The starting design is a 73-residue minibinder with three helices, aimed at an SCP2 domain-containing protein from Bacillaceae. Its first helix and the following loop lie along a target loop, while its second and third helices cover a largely hydrophobic helical patch. All structures and binding effects here come from computation, not from experiment.

Target sequence: MTEIGEIFQRIGGKLKADPSLTKGLAAVYQFQFHDDGSVFQLILNGENSRIEKKEAESPQCTLVMTKEDFIRMTEGNLNGTKAFMSGRLKIKGDMGLALKLQDLFASFRKAANG

Starting binder: SAAEEAADEKTPDSDLEEVVRRGRRFLRKRMRLVLRLARAGRTREAAYNMGIFNHVRRVYLRNKRRLAIKRAQ

Structure prediction before any mutation:
């Protein structure tokens, strides 16, 4: 549990420090975790990009997954498309936005060293 | 992409049959959508969906190959 909150807090900090990490993408991603029903949003909007621990805005892409799989995704250890095709990952809304997440998380990982 | 390929190698193959079956179904439906959009002259939308198709097809073909190898054992 705390590991997820820490990951989202870290991403939020990176977005505040470098809004260009969004690569010009404006989107509202929602993550719903099976484990405890918790909900987080990754809101991408340039300098106003932020993390919310609730459904603060209407999401364009919702991912329903376990916390373990989310952690694997942020580490580059989960193929989201494959997880979707197996039924492990459920995606509601814009699939194109879902496909962009692996590159976004790769960008967030690289920024961790800067 | 390289990040996607690296991640795929680390992802468990649990439910490989389901991965292939759902992937095939998805690709068939998406191809029909792309063709409908193209015939209607909705070129930008057709291109958007073709990108999704190509991405999923790449993952699908890799896992179809893995399933064939597994069944040969």
């Amino acid at each position: 549990m705390t590991e997820i909150g820490e990951i989202f807090q870290r991403i939020g900090g990176k977005l505040k420090a470098d809004p260009s990490l969004t690569k010009g993408l404006a989107a509202v991603y929602q993550f719903q975790f099976h484990d405890d029903g918790s909900v987080f949003q990754l809101i991408l909007n340039g300098e106003n990009s932020r993390i919310e621990k609730k459904e603060a805005e209407s999401p364009q892409c919702t991912l329903v997954m376990t916390k373990e799989d989310f952690i694997r995704m942020t580490e580059g250890n989960l193929n989201g498309t494959k997880a979707f095709m197996s039924g492990r990952l459920k995606i509601k809304g814009d699939m194109g936005l879902a496909l962009k997440l692996q590159d976004l998380f790769a960008s967030f990982r690289k920024a961790a060293n800067g | 992409s390289a990040a996607e390929e690296a991640a795929d190698e680390k992802t468990p193959d649990s439910d490989l049959e389901e991965v292939v079956r759902r992937g095939r179904r998805f690709l068939r439906k998406r191809m029909r959508l792309v063709l409908r959009l193209a015939r209607a002259g909705r070129t930008r939308e057709a291109a958007y969906n073709m990108g999704i198709f190509n991405h999923v097809r790449r993952v699908y073909l890799r896992n179809k190959r893995r399933l064939a190898i597994k069944r040969a054992q």

The target's patch includes Thr81, Phe84, Met85, Met95 and Leu99, with Asn77, Asn79 and Lys82 offering polar contacts nearby. Each candidate is compared with the parent sequence, the best design so far, and its edits carry forward only if it comes out ahead.

## Candidate 1: positions 19 and 48

The binder's valine 19 changes to glutamate and tyrosine 48 to tryptophan. The valine sits against the target's Lys82, Met85 and Ser86, and the tyrosine hydrogen-bonds to its Asp94. The pair is computed to be strongly unfavorable, with no reliable bound arrangement. A partly buried charge or a lost hydrogen bond could be responsible.

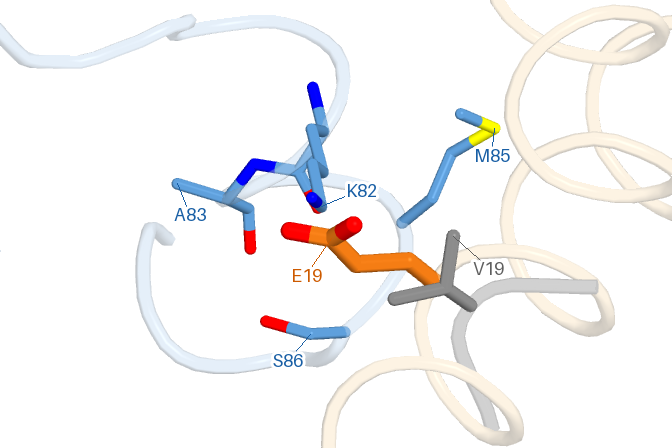
Valine 19 to glutamate on the parent's pose, with the old side chain gray, the new one orange, and target Lys82, Met85 and Ser86 blue. Each close-up shows one of several predicted models, with close polar atoms joined by dashes; the description keeps to bonds found in a majority of the models.

## Candidate 2: positions 10 and 18

The edits are lysine 10 to histidine and glutamate 18 to proline. The lysine hydrogen-bonds to target Arg72 and Asn77, and the glutamate touches target Ser86. This candidate comes out far behind in the prediction and cannot be placed with confidence. Proline may disrupt the second helix, though histidine could also contribute.

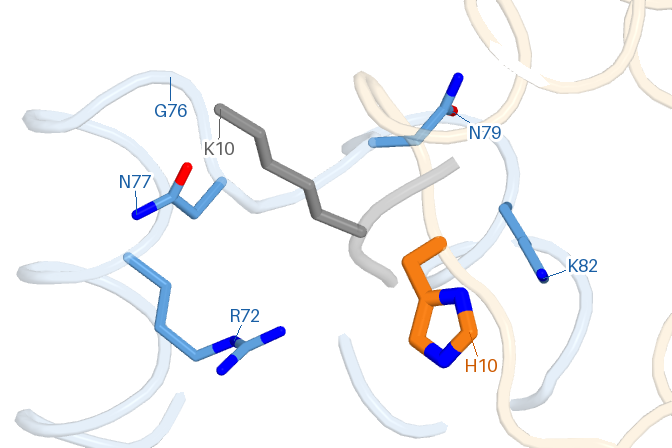
Lysine 10 to histidine on the parent's pose, near target Arg72 and Asn77.

## Candidate 3: position 19

Valine 19, against target Lys82, Met85 and Ser86, changes to serine alone. The modelled interaction gets much weaker, and the pose becomes uncertain. Serine probably offers too little nonpolar surface to cover the methionine.

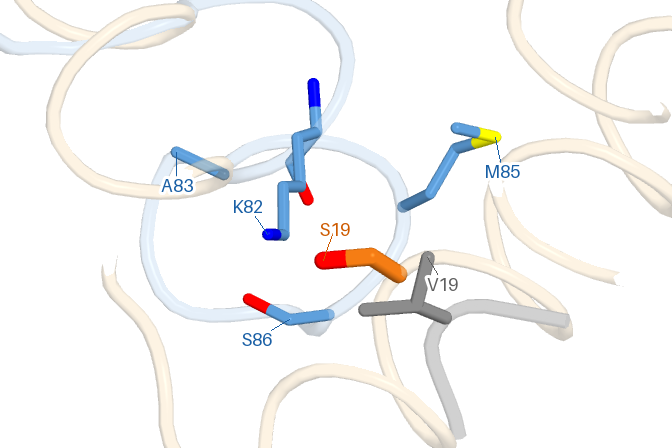
Valine 19 to serine on the parent's pose, beside target Lys82, Met85 and Ser86.

## Candidate 4: positions 18 and 48

Glutamate 18 goes to glycine and tyrosine 48 to alanine, replacing the partners of target Ser86 and Asp94. The combination is predicted to be highly deleterious, and no convincing complex emerges. Glycine may loosen the helix, and alanine cannot supply the tyrosine's hydrogen bond.

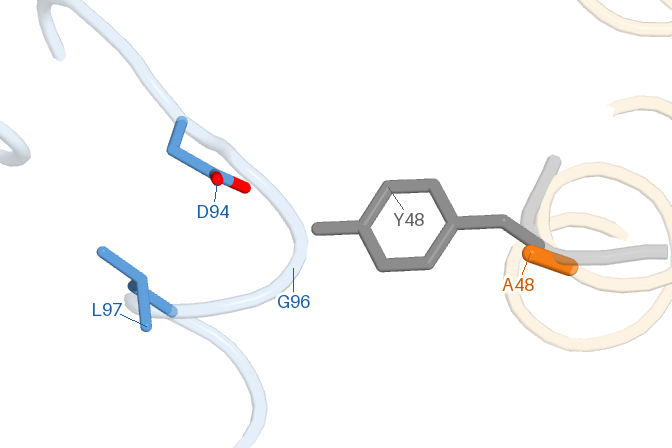
Tyrosine 48 to alanine on the parent's pose, near target Asp94, Gly96 and Leu97.

## Candidate 5: positions 19 and 52

Valine 19, beside target Met85, changes to lysine, and isoleucine 52, against target Met95, Gly96 and Leu99, to threonine. The candidate is predicted to bind far more weakly, with no dependable placement. Both edits put polar groups on greasy surface, a plausible cost.

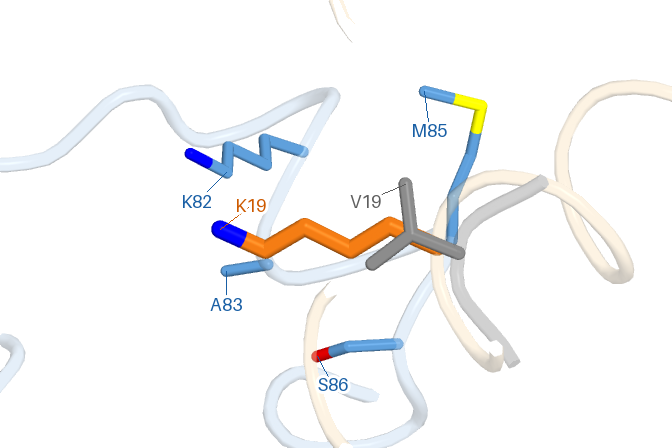
Valine 19 to lysine on the parent's pose, beside target Lys82, Met85 and Ser86.

## Candidate 6: position 12

Proline 12, a loop residue that only grazes target Arg72 and Lys82, changes to isoleucine. The edit is computed to be very unfavorable, leaving the pose unresolved. Such faint contacts do not explain this, although the loop's shape may change.

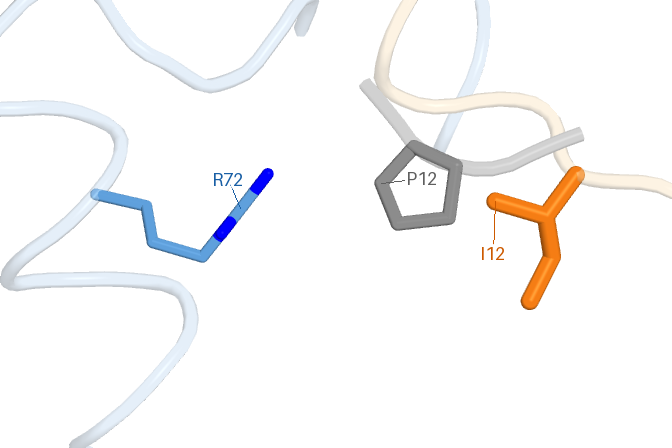
Proline 12 to isoleucine on the parent's pose, near target Arg72.

## Candidate 7: position 4

Glutamate 4, whose backbone hydrogen-bonds to target Asn79, changes to glycine. In the prediction it falls far behind, without a trustworthy pose. Glycine might fray the first helix.

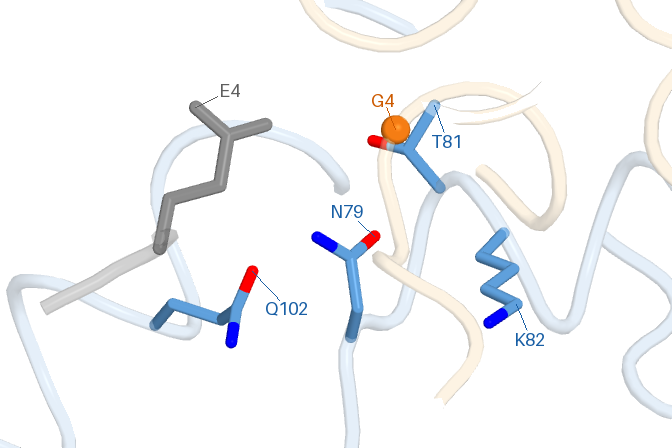
Glutamate 4 to glycine on the parent's pose, near target Asn79, Thr81 and Lys82.

## Candidate 8: position 4 again

The same partner of target Asn79, glutamate 4, now goes to asparagine. This is predicted to be strongly deleterious, and the placement is again unclear. Both replacements lose a negative charge and favor helices less than glutamate, so either property could matter.

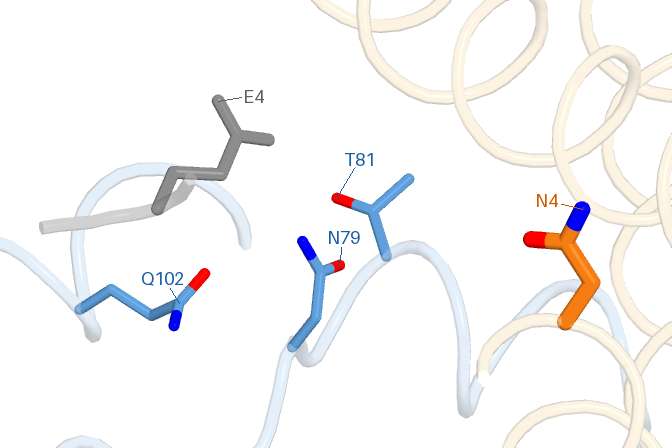
Glutamate 4 to asparagine on the parent's pose, near target Asn79, Thr81 and Gln102.

## Candidate 9: positions 8 and 11

Aspartate 8 changes to proline and threonine 11 to arginine. The aspartate rests on target Asn79, while the threonine hydrogen-bonds to that residue's backbone and touches target Lys82. The modelled interaction weakens sharply, with no credible pose. Proline may distort the helix, and arginine may repel the lysine.

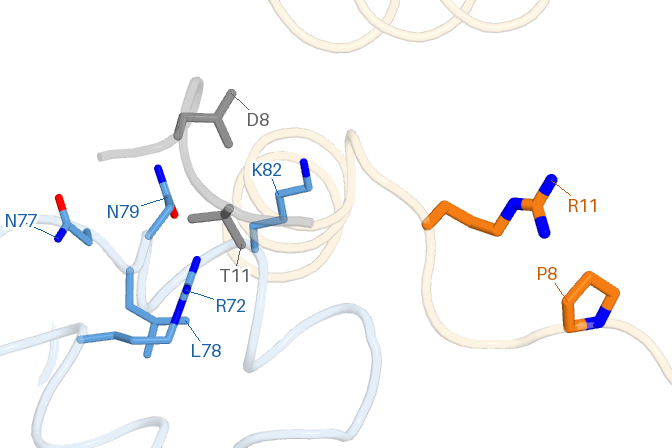
Threonine 11 to arginine and aspartate 8 to proline on the parent's pose, near target Asn79 and Lys82.

## Candidate 10: position 63

Asparagine 63, which leans on target Lys82, changes to glutamine. The edit is computed to be favorable and enters the parent sequence. Gln63 touches the same lysine, while binder Glu18 leaves target Ser86. The contacts show no obvious gain, but glutamine's longer reach or greater helix preference may help.

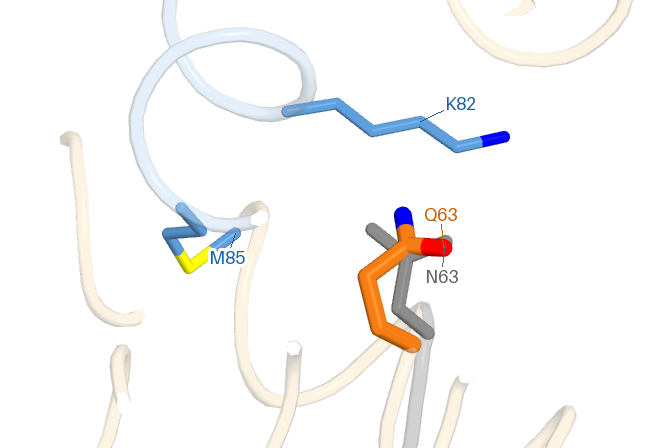
Asparagine 63 to glutamine, with target Lys82 and Met85.

## Candidate 11: positions 12, 14 and 56

The edits are proline 12 to aspartate, serine 14 to isoleucine and valine 56 to phenylalanine. On the target, the proline now touches Arg72 and Arg88, the serine brushes Ser86 and Arg88, and the valine meets Thr81. This candidate is predicted to bind much more tightly and becomes the parent sequence.

Ile14 settles against target Lys82 and Ser86, and Phe56 spans target Thr81, Phe84, Met85, Met95 and Leu99. Asp12 has no lasting partner, but binder Asp13 shifts its salt bridge from target Lys82 to Arg72. Added packing is a plausible cause, though no single edit can take the credit.

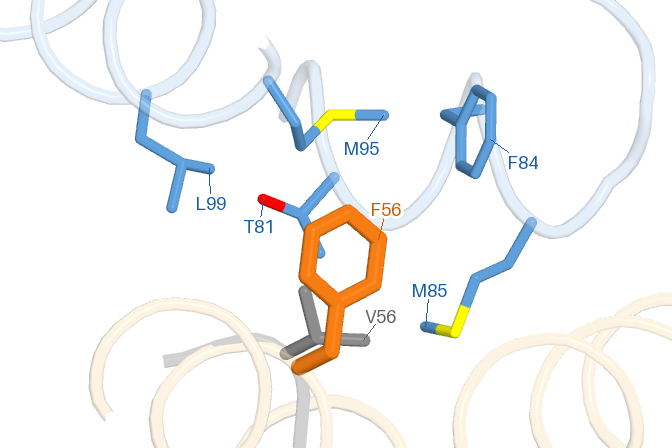
Valine 56 to phenylalanine, among target Thr81, Phe84, Met85, Met95 and Leu99.

## Candidate 12: positions 7, 10 and 28

Alanine 7 goes to glutamate, lysine 10 to glycine and arginine 28 to aspartate. The alanine touches target Asn79, the lysine bonds to target Arg72 and Asn77, and the arginine has no regular target contact. The modelled interaction gets weaker. None of the new residues holds the target, and binder Asp8 and Thr11 lose contacts with target Asn79, suggesting that this whole stretch loosens.

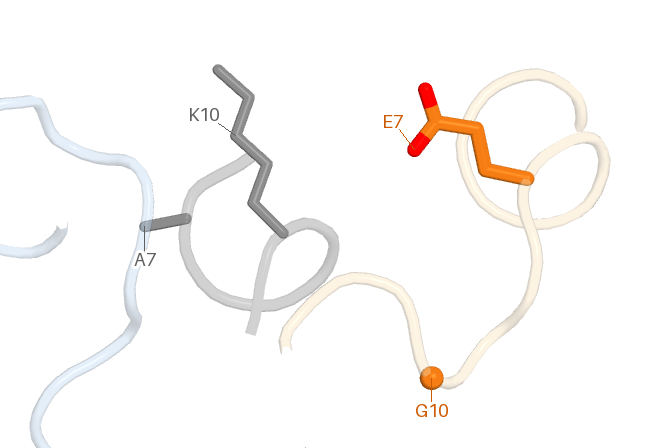
Alanine 7 to glutamate and lysine 10 to glycine, with the parent laid onto the new pose and no target residue near enough to draw.

## Candidate 13: position 59

Valine 59, against target Thr81 and Met85, changes to tyrosine. The prediction puts it behind the parent sequence. Tyr59 also reaches target Lys82, but binder Glu4, Ala7 and Asp8 lose contacts with target Asn79. The larger ring may nudge the first helix away.

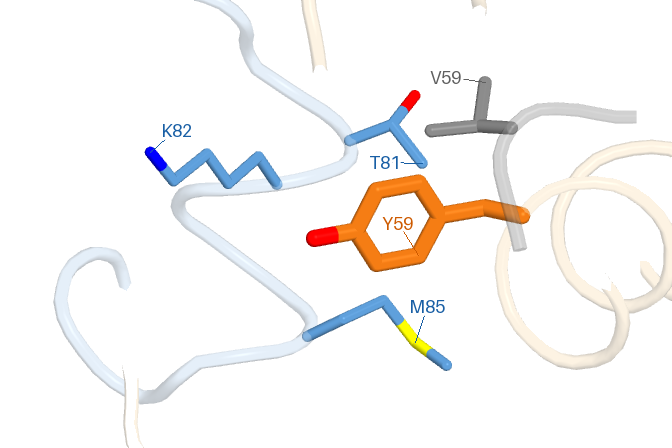
Valine 59 to tyrosine, with target Thr81, Lys82 and Met85.

## Candidate 14: positions 7, 8 and 18

Alanine 7 changes to tyrosine, aspartate 8 to serine and glutamate 18 to tyrosine. The first two touch target Asn79, the aspartate also forms a salt bridge with target Lys82, and the glutamate is back against target Ser86. The set is computed to be highly unfavorable, with no well-defined complex. Crowding or the missing salt bridge could explain it.

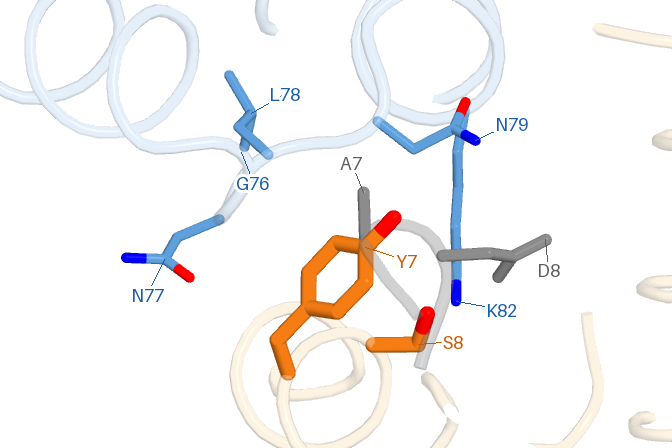
Alanine 7 to tyrosine and aspartate 8 to serine on the parent's pose, near target Asn77, Asn79 and Lys82.

## Candidate 15: positions 7, 11 and 19

Alanine 7 goes to glutamate, threonine 11 to aspartate and valine 19 to isoleucine. On the target, the alanine meets Asn79, the threonine Leu78, Asn79 and Lys82, and the valine Met85 and Ser86. Predicted binding is weaker. Asp11 gains a salt bridge to target Lys82, which Ile19 also touches, but binder Glu4 and Lys10 lose their backbone hydrogen bonds. Those losses may outweigh the gains.

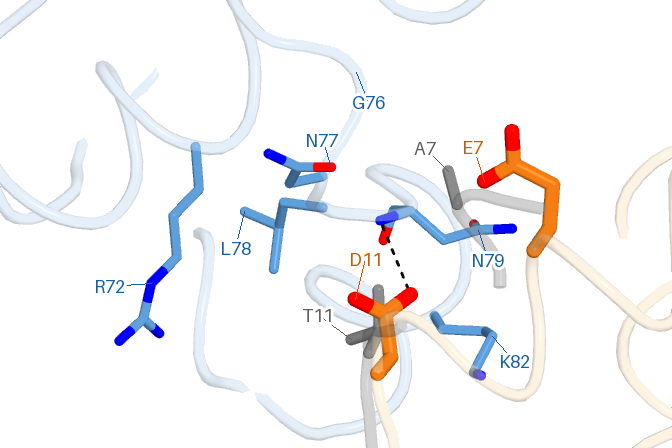
Threonine 11 to aspartate and alanine 7 to glutamate, with target Leu78, Asn79 and Lys82.

## Candidate 16: positions 19 and 56

Valine 19, against target Met85 and Ser86, changes to threonine, and phenylalanine 56, spread over the hydrophobic patch, returns to valine. The pair is predicted to be beneficial, and both edits are kept.

Thr19 holds the same contacts, perhaps because it shares valine's branched shape, which serine lacks. Val56 reaches only target Thr81 and Met85, while binder Glu4 gains a hydrogen bond to target Asn79. The contacts do not fully explain the improvement, but the aromatic ring appears dispensable here.

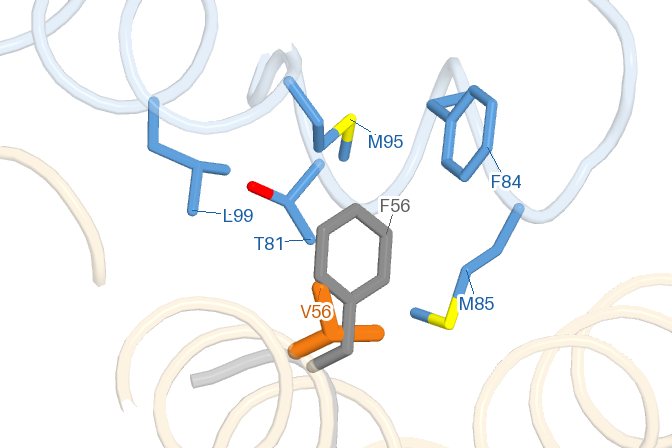
Phenylalanine 56 to valine, among target Thr81, Phe84, Met85, Met95 and Leu99.

## Candidate 17: positions 8, 10 and 48

The edits are aspartate 8 to glutamate, lysine 10 to glycine and tyrosine 48 to arginine. The old side chains bond to target Lys82, Asn77 and Asp94, respectively. This candidate comes out far behind in the prediction. Arg48 forms a salt bridge with target Asp94, but Glu8 no longer holds the lysine and Gly10 hardly reaches the asparagine. The new ion pair apparently cannot offset the losses.

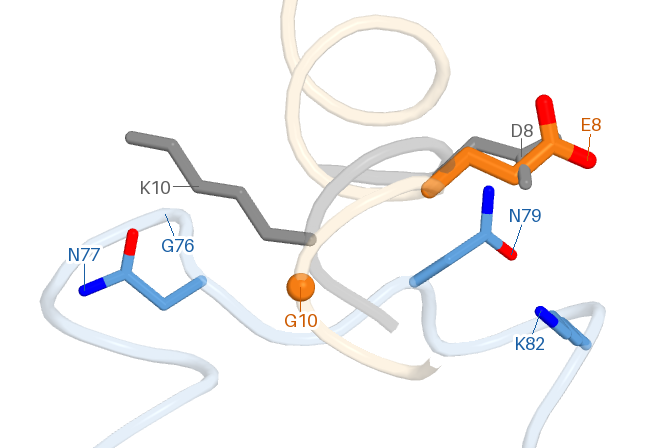
Aspartate 8 to glutamate and lysine 10 to glycine, with target Asn77, Asn79 and Lys82.

## Candidate 18: positions 4, 14 and 22

Glutamate 4 changes to glutamine, isoleucine 14 to threonine and arginine 22 to aspartate. On the target, the glutamate bonds to Asn79, the isoleucine covers Lys82 and Ser86, and the arginine bonds to the backbone of Met85. The modelled interaction gets far weaker, and the pose is uncertain. Aspartate cannot donate arginine's hydrogen bond, though any of the edits may contribute.

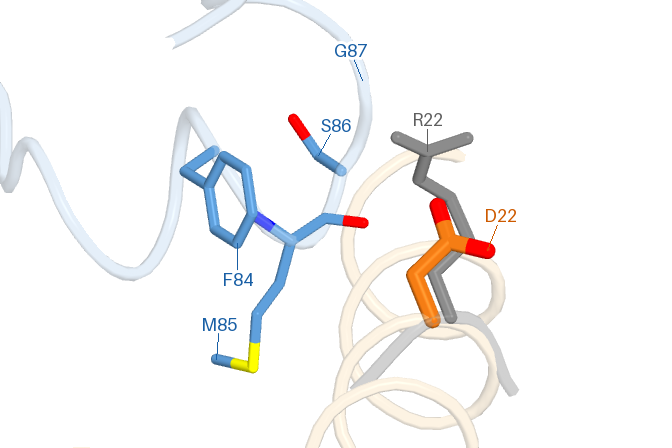
Arginine 22 to aspartate on the parent's pose, near target Phe84, Met85, Ser86 and Gly87.

## What the predictions favor

Candidate 16 is the best design overall, with a confidently modelled interface, and is predicted to bind much more tightly than the start. It carries proline 12 to aspartate, serine 14 to isoleucine, valine 19 to threonine and asparagine 63 to glutamine.

Final binder: SAAEEAADEKTDDIDLEETVRRGRRFLRKRMRLVLRLARAGRTREAAYNMGIFNHVRRVYLRQKRRLAIKRAQ

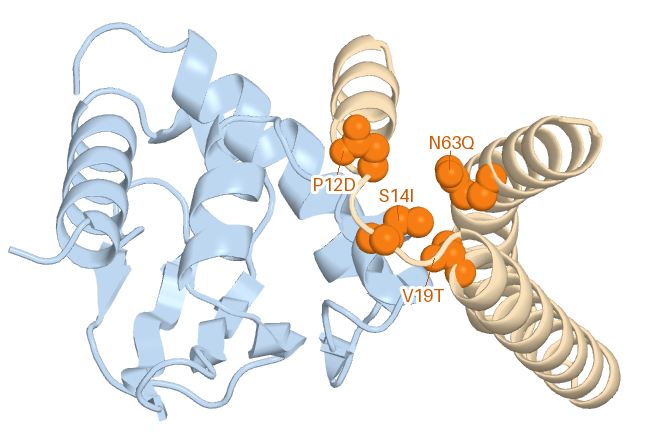
The final complex, with the target pale blue, the binder pale orange and side chains that differ from the start as orange spheres.

Along the target's polar edge, the predictions favor an intact network, with binder Glu4, Asp8, Lys10 and Thr11 holding target Asn77, Asn79 and Lys82 around a small Ala7. Binder Ile14 and Gln63 add packing against that lysine, and acidic Asp13 pairs with target Arg72 and Arg88.

Over the hydrophobic patch, they favor compact branched side chains at binder positions 19, 52, 56 and 59, with Phe26 against target Phe84. Binder Arg22, Tyr48 and His55 supply hydrogen bonds around the rim. The predictions argue against serine at 19, tyrosine at 59, isoleucine at 12 and replacing Glu4. Less directly, combined edits warn against a charge at 19 and against proline or glycine in the helices. Above all, they disfavor new contacts that cost the first helix its hold on the target loop.